Biochemist: This site on the PTS EIIA type-1 domain-containing protein from Selenomonadaceae mixes greasy side chains with charges and backbone polar groups. How does a nanobody cover the first without stranding the rest?

The target is: MSKHRYESLPKRQFYIDKTQKVVIINVRFKGVTVRQALPRSLRRAQAYGDVCFLLHRKVVFRMSFLQIFKRGPQAKHPKEVRENVVYAPVEGELIPLGQVDDEAFASGSLGNGCAIRPTDGTVYAPVSGTVKMVFPTGHAVGIVSTAGMELLIHVGLNTVEMNGAGFHALVSAGQTVQVGVPLLTFDRAKIREAGYDSTVIMVVGNDKDFPPFQMRPSRTVAAMAEAFSF

The starting nanobody is: QVQLQESGGGLVQPGGSLRLSCAASGSILSIFIMGWYRQTPGNQRELVATITFFDSTYYADSLKGRFTISRENAENTVYLQMNSLKPEDTAIYYCKYLLTTSSGSFKDYWGQGTQVTVSS

Folding the sequences together gives this model.
């Protein structure tokens, strides 16, 4: 049994101990290469945002290798946060939900919302709230906002079929997030190479509990631009 | 393949209670909505209740207060608690899941139905 690579990087610096208990890697940090032992399951470290080494708790906190390696996107807070506004979770082209090539989303069966054809691979929290669910494959996240709004953010069409390939969740169920905090990353090239659409879909499942939403005009948006309001 | 199996139907006297269950099995990756529908002869299926993965519920107006939908996350199971049953509640009850599998888009899947009969 071997673990030949760590997907993010540095890829070719992974080595598998014959006992399969840890992965030994070389990490370059500030011009210094250090040798690190990592737990076999790197997926758990992704879920918490902190590195957790099975062997040494102190080493996990001090090493911060996965934290440096997982020093993903920085938060993008809107200049003025309004409770009745849902912000664009990703950079791209904001489009009406009806333009999504999936009947369940386009019909409004999952709630009203919008979609974005992404130009970047980082998804940010469109509202402040609590993460209700992170789908096991990392392609979708459910959030209950501080106002009680139930949002589903779904990356791509049929991307569940990728079994998490190219997706990296940065949050866990039960976690409190502020608007603009990174939720997940996805590899647009890998999604396209697999033959799938990378459109990011955002729907409010309990939209009828709120005033009628008003989507902003279709346009190119930066992440955290205003997408719609209630 | 996804299969839904209802259970808990049967004969009950007016004023009685029944608890329907629907378990989903197969290659299921994500379940978004679970629901119950019912059908009487000569009529289309009508919505009874739905529950989302956020645990938000919706009930048909005529059934408000007598029926309760709930779910068991770990077992892909939805329940319908039916109290104060009336003869007009006699119907075949179907569960429906809106879900995704490894092979496709979001689709509706239906159970086989379970008969509920309310008579003295």
């Amino acid at each position: 049994m071997s673990k030949h690579r760590y997907e993010s990087l540095p890829k070719r610096q992974f080595y598998i101990d014959k006992t399969q208990k840890v992965v030994i890697i070389n990490v370059r940090f500030k011009g210094v290469t250090v040798r690190q032992a990592l737990p076999r399951s790197l997926r758990r470290a992704q879920a918490y945002g902190d590195v957790c080494f099975l062997l040494h708790r102190k080493v996990v906190f001090r090493m911060s290798f996965l934290q440096i390696f997982k020093r993903g996107p920085q938060a993008k807070h809107p200049k003025e946060v309004r409770e009745n506004v849902v912000y664009a979770p990703v950079e791209g082209e904001l489009i009406p939900l009806g333009q999504v090539d999936d009947e369940a989303f386009a019909s409004g069966s999952l709630g009203n919302g919008c979609a974005i054809r992404p130009t970047d691979g980082t998804v940010y929290a469109p509202v402040s709230g609590t993460v209700k669910m992170v789908f096991p494959t990392g392609h979708a996240v459910g959030i209950v906002s501080t106002a009680g709004m139930e949002l589903l953010i779904h990356v791509g069409l049929n991307t569940v079929e990728m079994n998490g390939a190219g997706f990296h969740a940065l949050v866990s169920a039960g976690q409190t997030v502020q608007v603009g905090v990174p939720l997940l990353t996805f590899d647009r090239a890998k999604i396209r190479e697999a033959g799938y659409d990378s459109t990011v879909i955002m729907v409010v499942g309990n939209d009828k509990d709120f005033p009628p939403f008003q989507m902003r005009p279709s346009r190119t948006v930066a992440a955290m631009a205003e997408a719609f309001s209630f | 393949q996804v299969q839904l199996q209802e259970s808990g139907g049967g004969l009950v006297q007016p004023g009685g209670s029944l608890r329907l269950s629907c378990a989903a099995s197969g290659s299921i990756l994500s379940i978004f909505i679970m629901g119950w529908y019912r059908q009487t002869p000569g009529n289309q299926r009508e919505l009874v209740a739905t529950i989302t993965f956020f645990d938000s519920t919706y009930y048909a107006d005529s059934l408000k207060g007598r029926f309760t939908i709930s779910r068991e996350n770990a077992e892909n199971t939805v329940y319908l608690q039916m109290n104060s049953l009336k003869p007009e509640d006699t119907a075949i009850y179907y569960c429906k899941y809106l879900l995704t599998t490894s092979s496709g888009s979001f689709k509706d899947y239906w159970g086989q139905g379970t008969q509920v009969t309310v008579s003295s």

Structural biologist: All structures and binding effects here are computed, not observed. Numbering runs sequentially along each chain, without an antibody scheme. Mutations are in the binder, and each variant is compared with the parent, the best design so far.

Biochemist: Does F54M improve, impair or maintain binding?

Structural biologist: It is predicted to impair it. In CDR2, F54 lies against target K132, G142, I143, V144, E150 and L151. The methionine variant has no reliable pose, so contacts cannot say why.

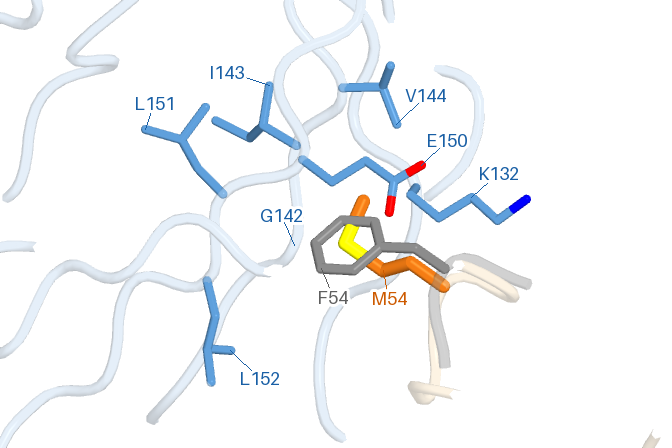
F54M near target K132, V144 and E150, with the old side chain gray, the new one orange and target residues blue. Dashes in these pictures mark polar contacts in a single prediction; the text follows the consensus of the predictions, so the two can differ.

Biochemist: Is I33Q+D55T+T101K a stronger binder?

Structural biologist: No, it is predicted to bind about as well. D55 loses its salt bridge to target K132, while I33 and T101 give up only glancing contacts. The bridge seems dispensable here.

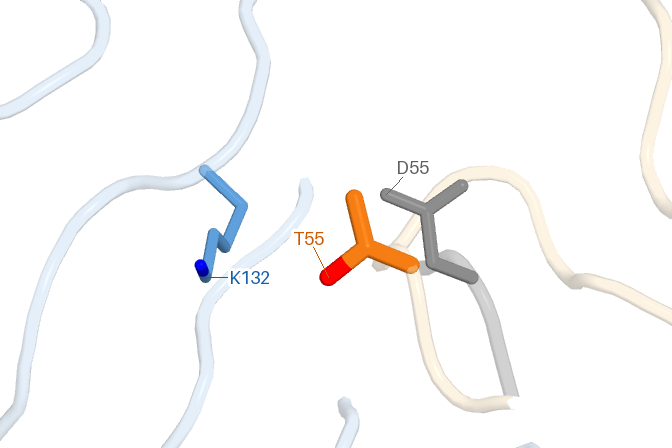
D55T beside target K132.

Biochemist: Would L98Y be a gain or a loss?

Structural biologist: A predicted loss. L98 in CDR3 rests on target L110. A rigid ring may fit poorly there, though the variant's placement is uncertain.

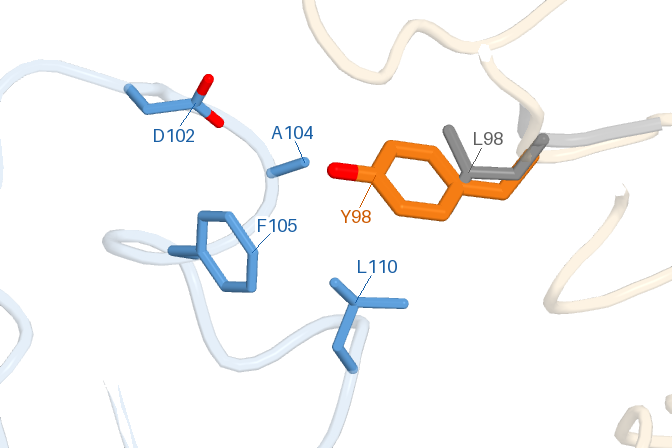
L98Y near target F105 and L110.

Biochemist: How does F53N+T101R+G104M change engagement?

Structural biologist: It weakens modelled engagement, leaving no dependable pose. F53 covers target M133, F135 and L152, a greasy patch that asparagine probably suits poorly. But T101 and G104, both at the rim, also grow, so the blame cannot be assigned.

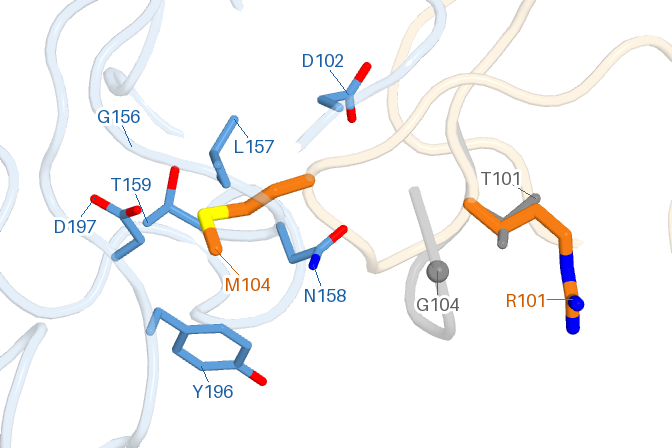
G104M and T101R, overlaid on the parent's pose, near target N158 and Y196.

Biochemist: With F32V+G104L+F106R, would the binder hold more firmly?

Structural biologist: Less firmly, by prediction, and its position is unclear. Two rings disappear: F32 in CDR1, from target L110 and L152, and F106 in CDR3, from target A104 and F105. Lost hydrophobic cover is plausible, but G104L could also contribute.

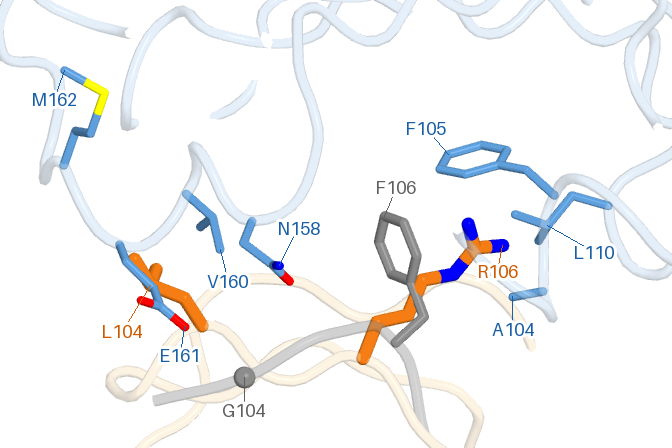
F106R and G104L, overlaid on the parent's pose, near target F105 and N158.

Biochemist: What is your estimate for F32L+L98K+S105F?

Structural biologist: It likely maintains binding in the model. L32 keeps target L110 but loses L152, and K98 still touches L110. Binder position 105 trades hydrogen bonds to target N158 for packing on target F105, H154 and V160. Binder F106 takes over target F135 and L152 from F53. Gains and losses may cancel.

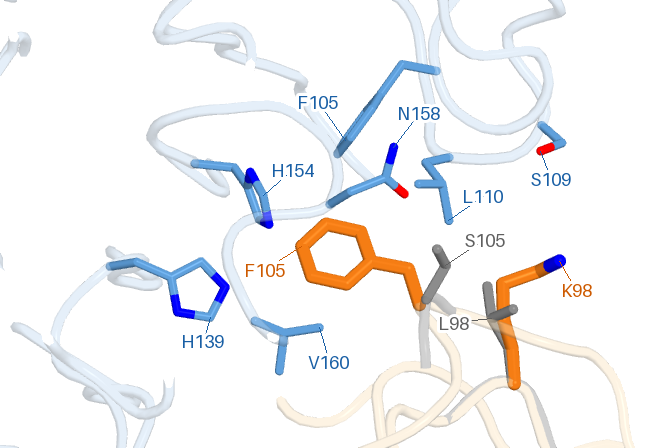
S105F and L98K near target F105, L110 and H154, with the parent overlaid on the new pose.

Biochemist: Does D55W bind more strongly?

Structural biologist: No, it is predicted to be weaker, with no settled pose. The salt bridge to target K132 goes, but the D55T variant tolerates that, so I suspect tryptophan's bulk.

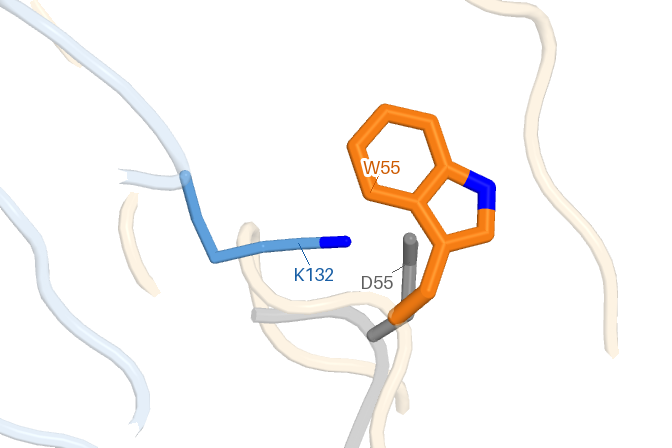
D55W beside target K132.

Biochemist: Is S30N a gain or a loss?

Structural biologist: Neither, as predicted. Both small polar side chains lean on target F135 from CDR1, and the amide adds no hydrogen bond to the target.

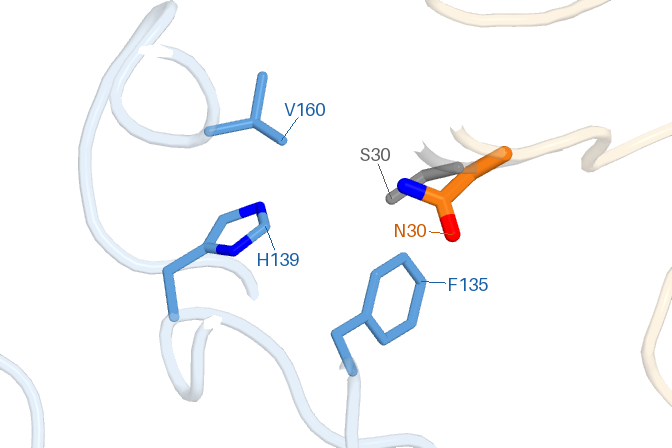
S30N near target F135, H139 and V160.

Biochemist: What does T52R+F53M+F106W do to engagement?

Structural biologist: It strengthens predicted engagement and becomes the parent. T52 only grazes target E150, whereas R52 reaches G205 and N206, hydrogen-bonding to the G205 backbone. W106 leaves target A104 but spans F105, L110 and F135. M53 retains only target M133, F54 loses I143 and L151, and F32 gains G205. Longer reach and a broader ring may both help, but no mutation is isolated.

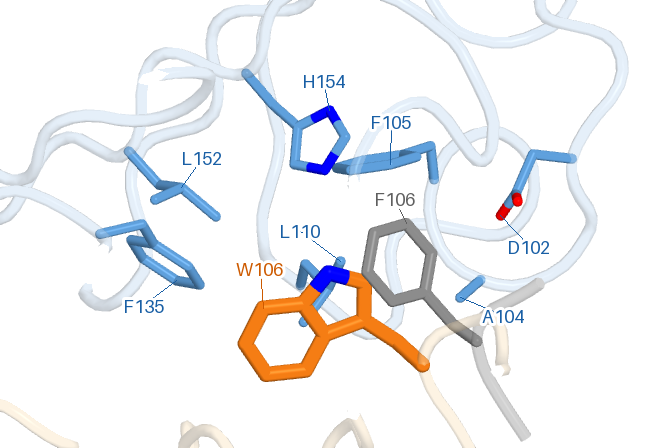
F106W near target F105, L110 and F135.

Biochemist: Would R52T+D55R+S102I give a firmer hold?

Structural biologist: No, a looser one is predicted. T52 hydrogen-bonds to target E150 but abandons G205. R55 finds no stable partner, and I102 stays peripheral. W106 gains a hydrogen bond to target H154, apparently not enough. Losing R52 may matter, as may adding positive charge near target K132.

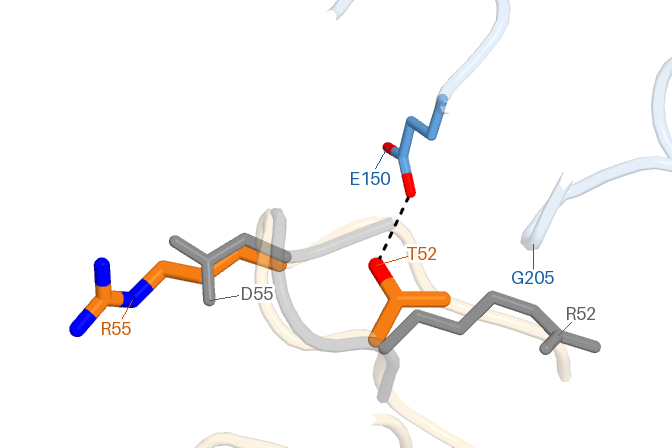
R52T and D55R near target E150 and G205, with the parent overlaid on the new pose.

Biochemist: Does F54R improve, impair or maintain binding?

Structural biologist: It is predicted to impair it severely, with no credible pose. F54 sits on target K132, G142, V144 and E150. Despite the glutamate, this probably acts as a nonpolar surface, where burying a charge beside lysine is costly.

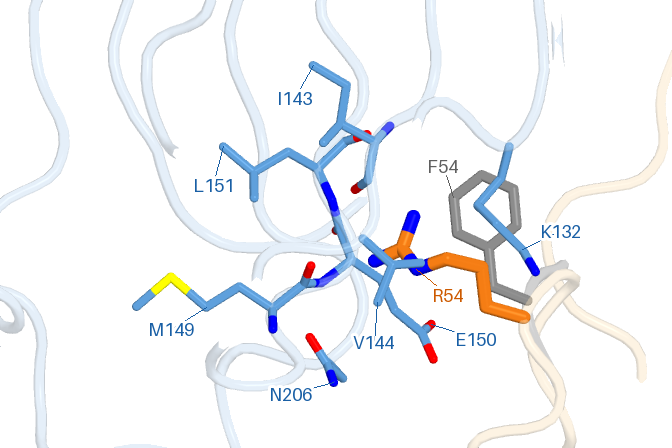
F54R, overlaid on the parent's pose, near target K132, V144 and E150.

Biochemist: Is F32I+F54Y+S102E stronger?

Structural biologist: No, it is predicted to be far weaker, and cannot be placed reliably. It removes the ring against target L110, L152 and G205, adds a hydroxyl near V144, and puts an acid near target E161. Any could hurt.

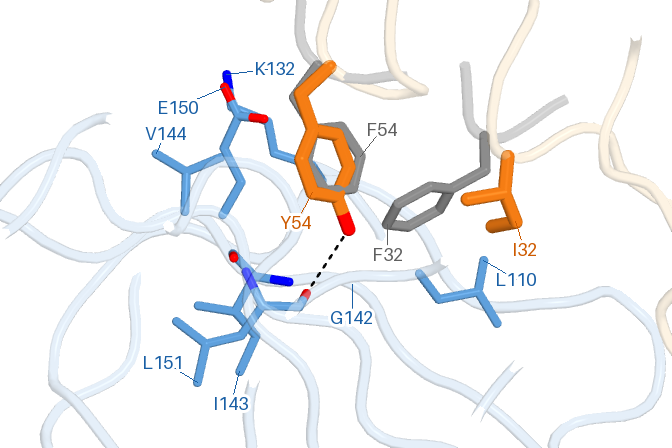
F54Y and F32I near target L110, V144 and E150.

Biochemist: Would F32Y be a gain or a loss?

Structural biologist: A predicted gain, and the new parent. The ring keeps target L110, L152 and G205, while the tyrosine adds a hydrogen bond to the L110 backbone. The hydroxyl presumably pays because it finds a partner without sacrificing packing.

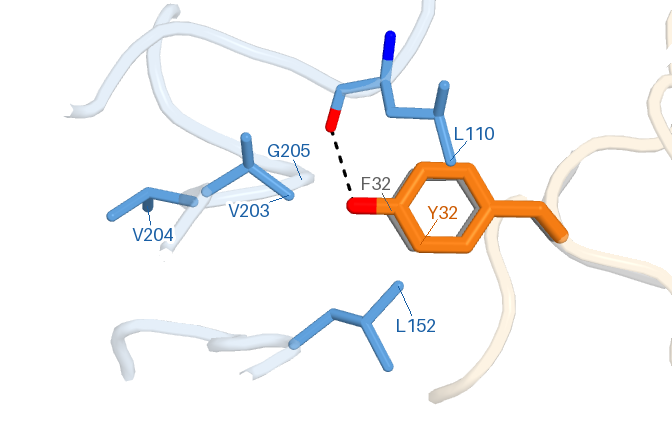
F32Y near target L110, L152 and G205.

Biochemist: How does Y58Q affect engagement?

Structural biologist: Predicted engagement is about unchanged, so the parent stays. Y58 in CDR2 has no lasting target contact, and glutamine merely brushes target K208.

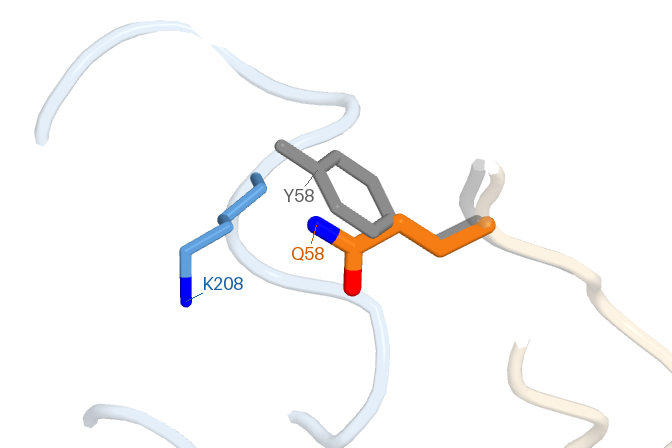
Y58Q beside target K208.

Biochemist: With F54M, would this parent hold more firmly?

Structural biologist: Yes, more firmly by prediction, and it is carried forward. M54 keeps the ring's partners and recovers target I143 and L151. M53 gains target F135, and D55 regains its salt bridge to K132. The same mutation is unfavorable in the starting design, so context matters. Perhaps flexible methionine fits only once neighbors such as R52 and M53 have changed.

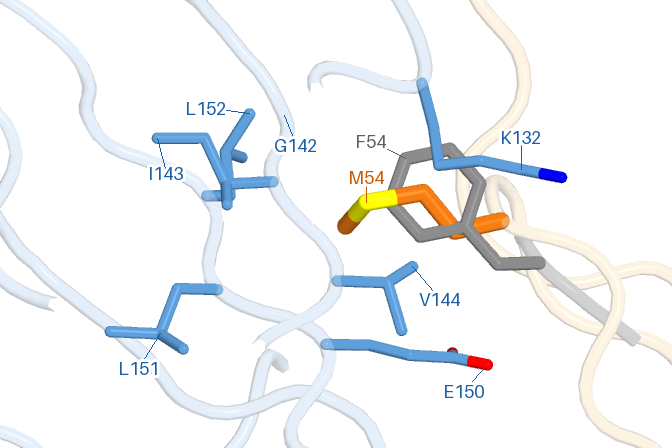
F54M near target K132, I143 and L151.

Biochemist: What is your estimate for L29F?

Structural biologist: It likely improves modelled binding, and is kept. L29 in CDR1 touches only target V160. Phenylalanine retains that and adds F135, P136, T137 and H139, probably burying surface that leucine cannot reach.

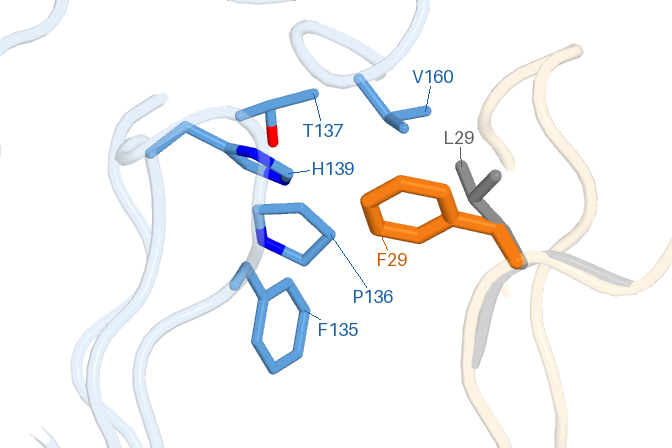
L29F near target F135, P136, H139 and V160.

Biochemist: Which design comes out best?

Structural biologist: The one with L29F+F32Y+T52R+F53M+F54M+F106W, predicted to bind far better than the start, with a confidently modelled interface.

Its sequence is: QVQLQESGGGLVQPGGSLRLSCAASGSIFSIYIMGWYRQTPGNQRELVATIRMMDSTYYADSLKGRFTISRENAENTVYLQMNSLKPEDTAIYYCKYLLTTSSGSWKDYWGQGTQVTVSS

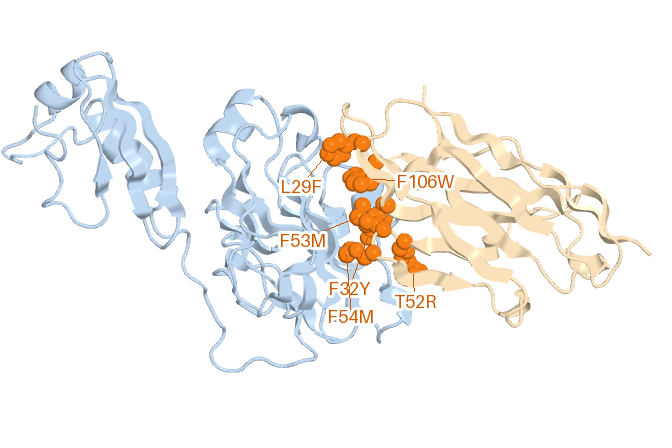
The final complex, with the target pale blue, the binder pale orange and side chains that differ from the start as orange spheres.

Biochemist: So what does this target want?

Structural biologist: The predictions favor broad hydrophobic cover, with hydrogen bonds to the target's backbone. Binder position 29 suits a ring against the target's F135 to H139 loop, and 32 a tyrosine that both packs on and bonds to target L110. Position 54 suits a nonpolar side chain over target G142 to V144, with methionine preferred only in the later setting.

Binder R52 reaching target G205, M53 on M133 and F135, and W106 across F105, L110 and F135 are favored as a group. Binder L98 also covers target L110, while S56 and D55 pair with target E150 and K132. Positions 30 and 58 tolerate the polar swaps tried.

The predictions argue against arginine at binder 54, tryptophan at 55 and tyrosine at 98, and against assuming that a mutation behaves alike in every parent.